The target is a CYTH domain-containing protein from a marine sediment metagenome.

Target sequence: MKFKLNLAERLTLLNLIPKENNFSTLRIIRKFTKELGISDGEYKEFDIVQEGEKITWNVERGLKEKEFEIGEVANQLIVTALEKLDTDKKLEQVHFTIYEKFVKTEKE

Starting antibody Fv, numbered sequentially along each chain: VH: EVHLVESGGGLVQPGRSLRLSCAASGFTSSHYTSHWVRQAPGKGLEWVSDISGSGIYIGYADSVKGRFTVSRDNAKNSLYLQMNSLRGEDTAIYYCAKSSAELKRRGITVEYVWGQGTTVTVSS VL: DIQMTQSPILLSASVGDRVTITCRASQSVSNSLNWYQQRTNGSPRLLIYAASDLASGVPSRFSGSGSGTDFTLTINSLQPDDEADYYCQQVDPDSPRTFGAGTRLEIK

A model of the two together, with the target as the first chain:
Amino acid sequence: MKFKLNLAERLTLLNLIPKENNFSTLRIIRKFTKELGISDGEYKEFDIVQEGEKITWNVERGLKEKEFEIGEVANQLIVTALEKLDTDKKLEQVHFTIYEKFVKTEKE
Amino acid sequence: EVHLVESGGGLVQPGRSLRLSCAASGFTSSHYTSHWVRQAPGKGLEWVSDISGSGIYIGYADSVKGRFTVSRDNAKNSLYLQMNSLRGEDTAIYYCAKSSAELKRRGITVEYVWGQGTTVTVSS
Amino acid sequence: DIQMTQSPILLSASVGDRVTITCRASQSVSNSLNWYQQRTNGSPRLLIYAASDLASGVPSRFSGSGSGTDFTLTINSLQPDDEADYYCQQVDPDSPRTFGAGTRLEIK
């Protein structure tokens, strides 16, 4: 499945994906995390500055979307994580667009 | 708390030059993108120029390209707009602004800070 | 350049009303669209970024919607302090960042 994601959505997904699973699933998560992760060239492109755990970037450039292929297993992990946040009443505004892209279908 | 103060505006004749400055206080980070936006009397907002935190990405409106130059001095936390070959249509209030997006554990924050503006009047 | 057509130019409404302001781009800008408020004799203030994301400190009665070419700013339950000029701006980093012509909102 193909998704168009901006920088904030990519970073939010990277924070959302579980860190613990069986070996076969962790292999898929590792590949997905590498593909979704920020490349060295993208640090320059987005004007990213990292200070410890704080990451900042150029607002306008960060809104530009890139296309990513997301496999069925990774997609299900994302959907499950988002649905758990919803069930637990822990969804935040940062999750809104990825919830719409991954959990909800397009609306009329 | 971030504060931006523009300076260098004034009354000048057509064809002359001015240099605007924007001084930032309350932060010293080089990660902010800096913007110049102007507003002619009784008119709407018009984007003039921006410059990325690194200085690599610079943009200009077609109306000022070739006449205006944006620059930054991160050590002085300052932004500049050199305006050459001024015209009557350059008459406006000039605002500086700074923007940055940040990812925190609780979410994304976007900062967009504006100065109060400095007035440029180009008149014979 | 991407032209931004904003309507209406002038809007008059009462405290408590729900109002909408629209902005149309001459070509797709995806969600790279900001909304600003400017009170009389004041500097601009960011209300909405990424078409629908509320800026910090902005009341939830403000909302943005749309993507591509058609965008809407909605103000629910108008307050006296909402009397201002409102501007959209497309912020595609590959083109000049163009503003709409503005909408003046007057409160009766």

Everything said here about structures and binding comes from computational prediction, not measurement.

The way I see it, light S32Y is a predicted gain for binding. The CDR-L1 serine only grazes target L63, whereas tyrosine lies against target L63 and K64 and hydrogen-bonds to the K64 backbone. The ring probably fills space that serine cannot reach. This design becomes the parent sequence.

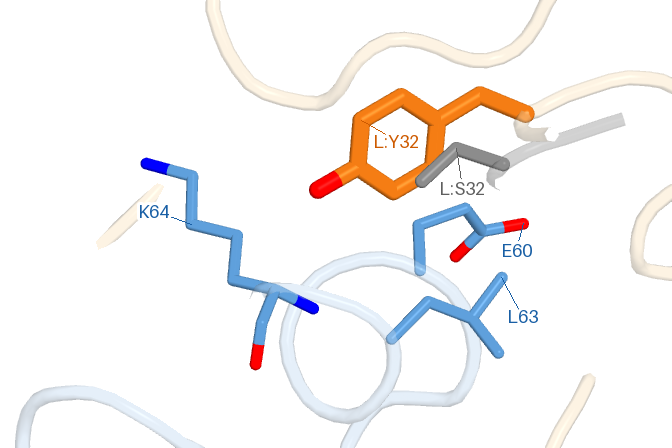
Light S32Y is shown with the old side chain in gray, the new one in orange, and target E60, L63 and K64 in blue. In every panel, a dashed line is a polar contact in that particular model; the text follows the consensus of the predictions, so the two can differ.

With heavy I56R, predicted affinity falls. The CDR-H2 isoleucine rests against target K44. Arginine keeps that contact but brings a positive charge close to the lysine's, which may contribute to the loss.

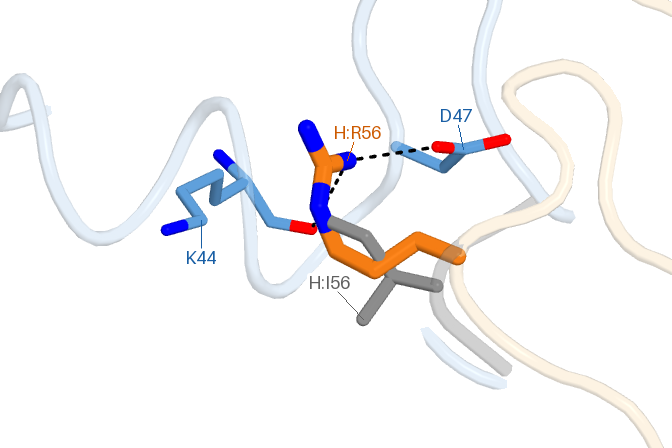
Heavy I56R is shown with target K44 and D47.

When heavy S99F/light P93R is introduced into the parent sequence, modelled binding declines sharply. In the parent, heavy S99 in CDR-H3 brushes target V59, while light P93 in CDR-L3 fits against target E60 and R61 and hydrogen-bonds to R61 through its backbone. The new design cannot be placed reliably on the target, so its contacts offer no explanation.

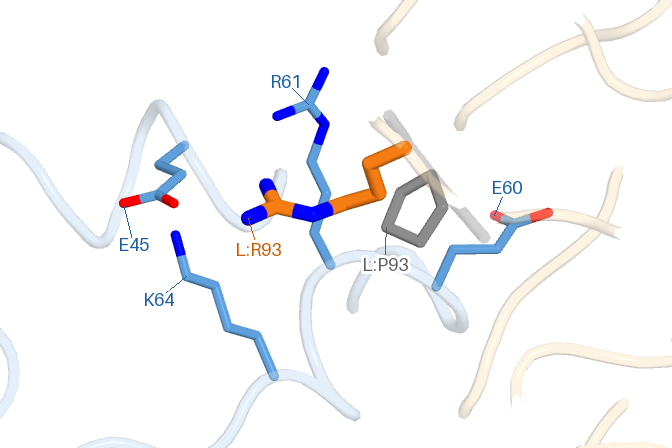
Light P93R is shown with target E45, E60, R61 and K64.

I read heavy R106K/light Y49I as a predicted loss for binding. In CDR-H3, lysine gives up the arginine's packing and salt bridge with target E92. The light framework isoleucine sits more firmly on target V59 than tyrosine does, but heavy H31 loses contact with target E51, K54 and T56. Either change could be responsible.

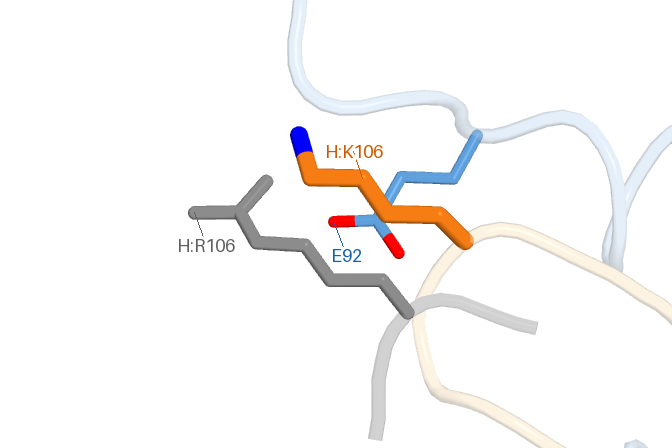
Heavy R106K is shown with target E92.

With heavy I56E, computed affinity falls. Glutamate hardly reaches target K44 and forms no salt bridge in place of the isoleucine's packing. Since both charges fare worse here, I infer that nonpolar contact with the lysine's carbon chain suits this position better.

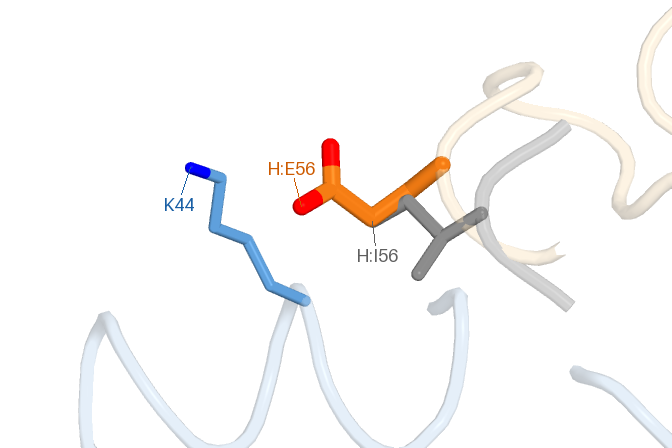
Heavy I56E is shown with target K44.

When heavy T33Y/light Y49T enters the parent sequence, predicted binding declines steeply. Heavy position 33, in CDR-H1, trades a hydrogen bond to target N58 for packing alone, while light T49 only skims target V59 and L63. The missing bond is a plausible cause, but so is the removal of the framework tyrosine.

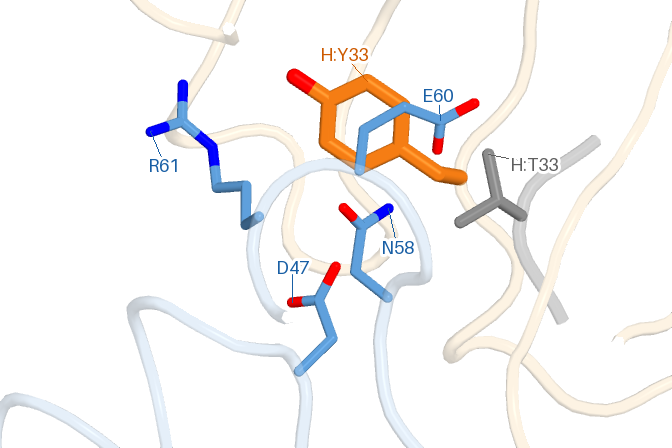
Heavy T33Y is shown with target D47, N58, E60 and R61.

As I see it, heavy S30T/light Y49I is a loss for modelled binding. The CDR-H1 change removes a faint contact with target V49, light position 49 stays marginal to target V59, and heavy H31 again loses contacts. Every design replacing light Y49 has fared worse, which suggests a supporting role for the tyrosine, although none isolates it.

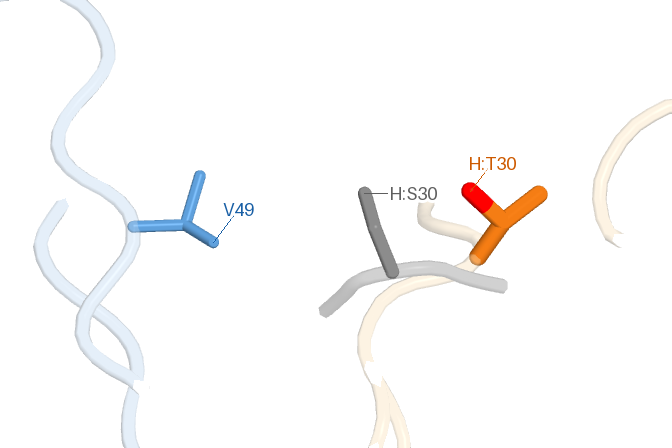
Heavy S30T is shown with target V49.

With heavy R105K, predicted affinity stays about where it was. This CDR-H3 position exchanges a glancing contact with target E92 for one with target E53, so it seems to contribute little. The hydrogen bonds from heavy Y112 to target E60 and light P93 to target R61 also disappear without evident cost. The change is not kept.

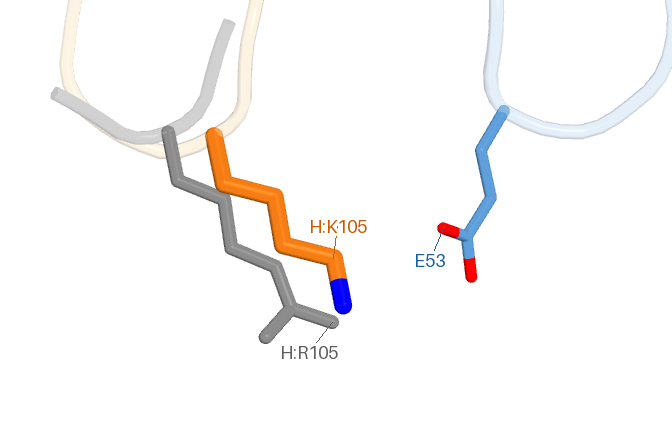
Heavy R105K is shown with target E53.

When heavy R105N/light V91I is introduced, computed binding holds steady. The asparagine only brushes target E53, while the larger CDR-L3 side chain keeps its contact with target E60 and adds L63. Light D92 gains a salt bridge to target K64, but heavy H31 and L103 lose some packing, perhaps offsetting the gains. The parent sequence stands.

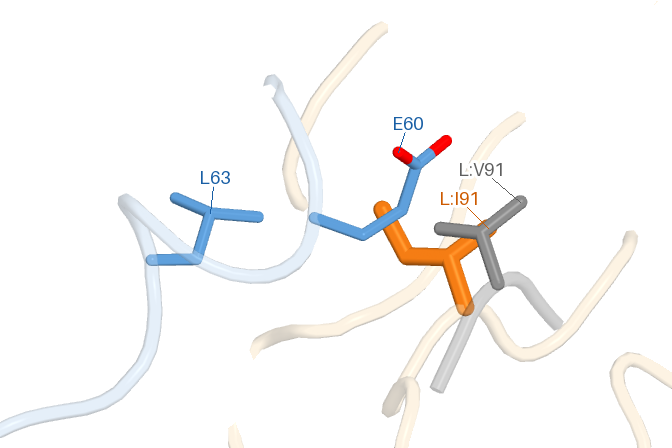
Light V91I is shown with target E60 and L63.

To my eye, heavy Y112I/light D94Y is a predicted loss for binding. In CDR-H3, isoleucine cannot supply the tyrosine's hydrogen bond to target E60. In CDR-L3, a salt bridge to target K64 gives way to a hydrogen bond to target E45. Both changes remove a polar pairing, and their effects cannot be separated.

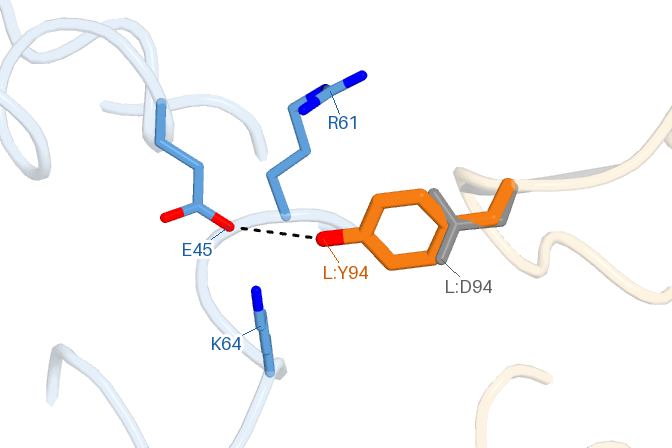
Light D94Y is shown with target E45, R61 and K64.

With heavy S99V/I108M, modelled affinity falls a long way. Valine, like serine, scarcely meets target V59. The CDR-H3 isoleucine spans target A8, W57 and V94, whereas methionine retains only W57. A poorer fit to this hydrophobic patch is plausible, but both designs that enlarge heavy S99 suffer badly, so that position may need to stay small.

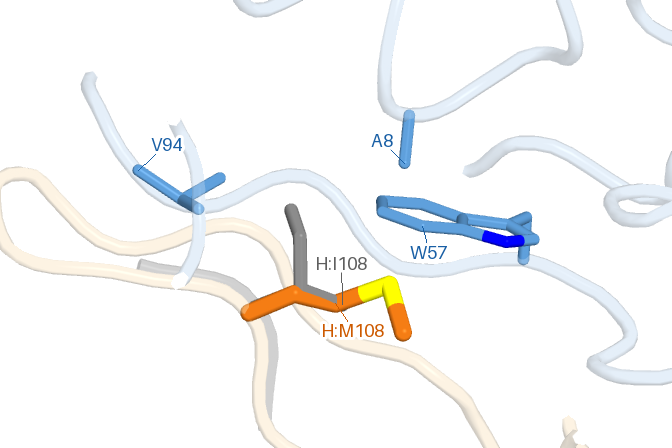
Heavy I108M is shown with target A8, W57 and V94.

When heavy S54T/I108L goes into the parent sequence, predicted binding holds steady. Threonine preserves the CDR-H2 serine's hydrogen bonds to target D47 and adds packing, while leucine still covers target A8, W57 and V94. A hydroxyl at the first position and a branched hydrocarbon at the second appear sufficient. Neither change is carried forward.

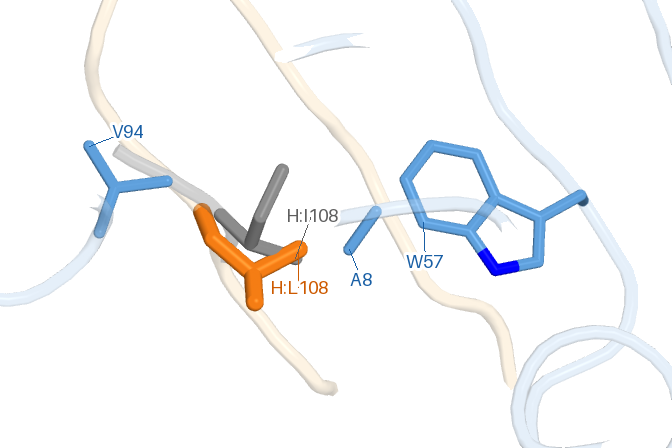
Heavy I108L is shown with target A8, W57 and V94.

The way I see it, heavy G53A/G107K is a gain for computed binding. Alanine keeps the CDR-H2 backbone hydrogen bond to target D47 and now also packs against that residue. In CDR-H3, glycine's faint contact with target V94 is lost and lysine finds no lasting partner. The added methyl group is the more visible explanation, though neither change is tested alone. Heavy H31 loses the same contacts as in several weaker designs, so they seem dispensable. Both changes join the parent sequence.

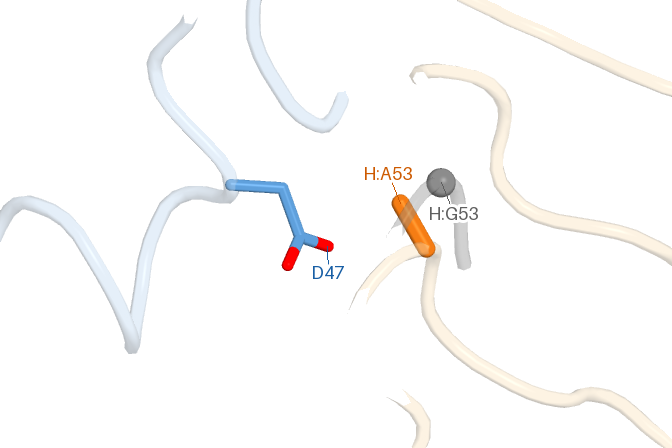
Heavy G53A is shown with target D47.

With heavy S100R/R106G, expected affinity is essentially unchanged. At position 100 in CDR-H3, arginine turns a passing contact with target T56 into packing, but approaches the like charge of target K54. Glycine drops the salt bridge to target E92 and forms a backbone hydrogen bond with target V94. These trades may cancel, and the parent sequence is retained.

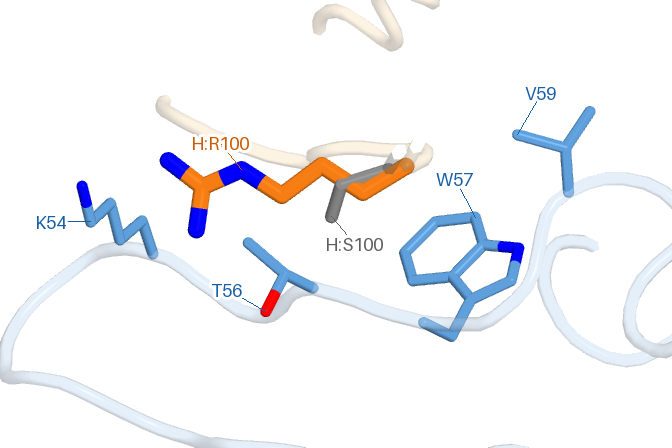
Heavy S100R is shown with target K54, T56, W57 and V59.

When heavy E102V/R106G is introduced, modelled binding holds steady. Valine rests on target K54 and T56 as the CDR-H3 glutamate does, suggesting that the negative charge is not essential. Glycine again swaps the target E92 salt bridge for a backbone bond to target V94. This pair is not adopted.

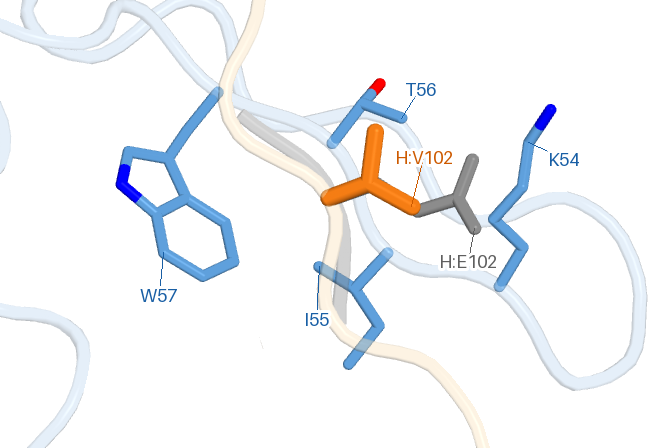
Heavy E102V is shown with target K54, I55, T56 and W57.

I read heavy A101F/L103F as a predicted loss for binding. Both CDR-H3 positions keep their backbone hydrogen bonds, to target W57 and I55 respectively. Both rings reach target A8, and heavy F103 also reaches target V94. However, heavy R106 loses packing against target E92, as do light Y32 and P93 against target K64. The extra bulk may shift how the antibody sits.

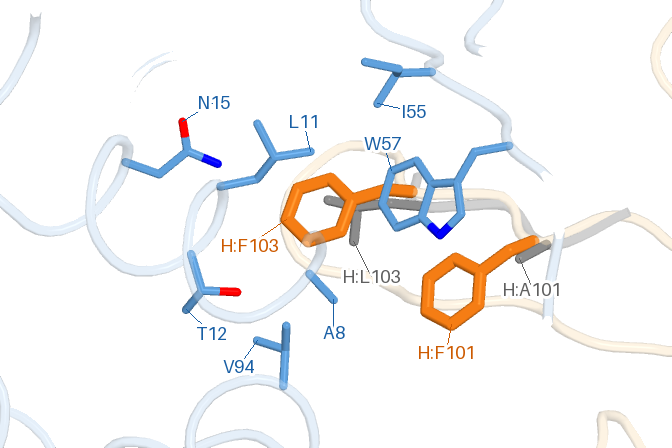
Heavy A101F/L103F is shown with target residues including A8, L11, I55, W57 and V94.

The best design combines light S32Y with heavy G53A/G107K. It is predicted to bind far better than the starting antibody, and its interface is modelled with confidence.

Final sequence: VH: EVHLVESGGGLVQPGRSLRLSCAASGFTSSHYTSHWVRQAPGKGLEWVSDISASGIYIGYADSVKGRFTVSRDNAKNSLYLQMNSLRGEDTAIYYCAKSSAELKRRKITVEYVWGQGTTVTVSS VL: DIQMTQSPILLSASVGDRVTITCRASQSVSNYLNWYQQRTNGSPRLLIYAASDLASGVPSRFSGSGSGTDFTLTINSLQPDDEADYYCQQVDPDSPRTFGAGTRLEIK

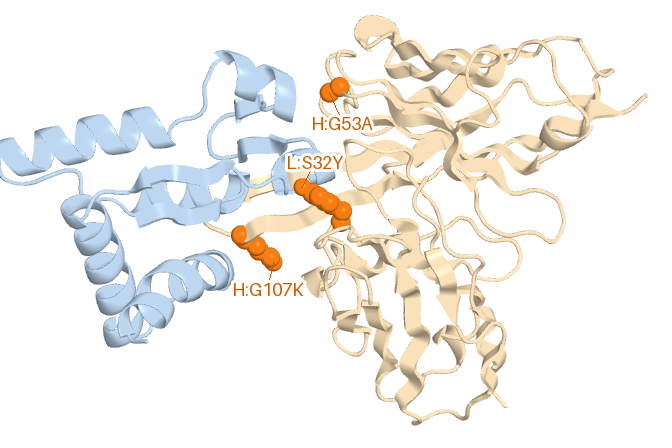
The final complex has the target in pale blue, the binder in pale orange, and the side chains that differ from the start as orange spheres.

The predictions favor a binder whose heavy A101 and L103 pair backbone to backbone with the target strand at W57 and I55. Heavy L103 and an isoleucine or leucine at heavy 108 then cover the hydrophobic surface around target W57. Target D47 is suited by alanine at heavy 53, tested only alongside heavy K107, and a small hydroxyl side chain at heavy 54. Heavy T33 supplies a hydrogen bond to target N58.

Along target E60 to K64, the clearest preference is for tyrosine at light 32. The models also support keeping light P93 for packing, light D94 for its negative charge and heavy Y112 for its hydroxyl, while heavy 102, 105 and 106 appear more tolerant. They disfavor either charge at heavy 56, even though its isoleucine is not among the final design's main contacts. On the less certain evidence of paired changes, they also argue against enlarging heavy S99, replacing light Y49, using methionine at heavy 108, and putting aromatic rings at heavy 33 or at both heavy 101 and 103.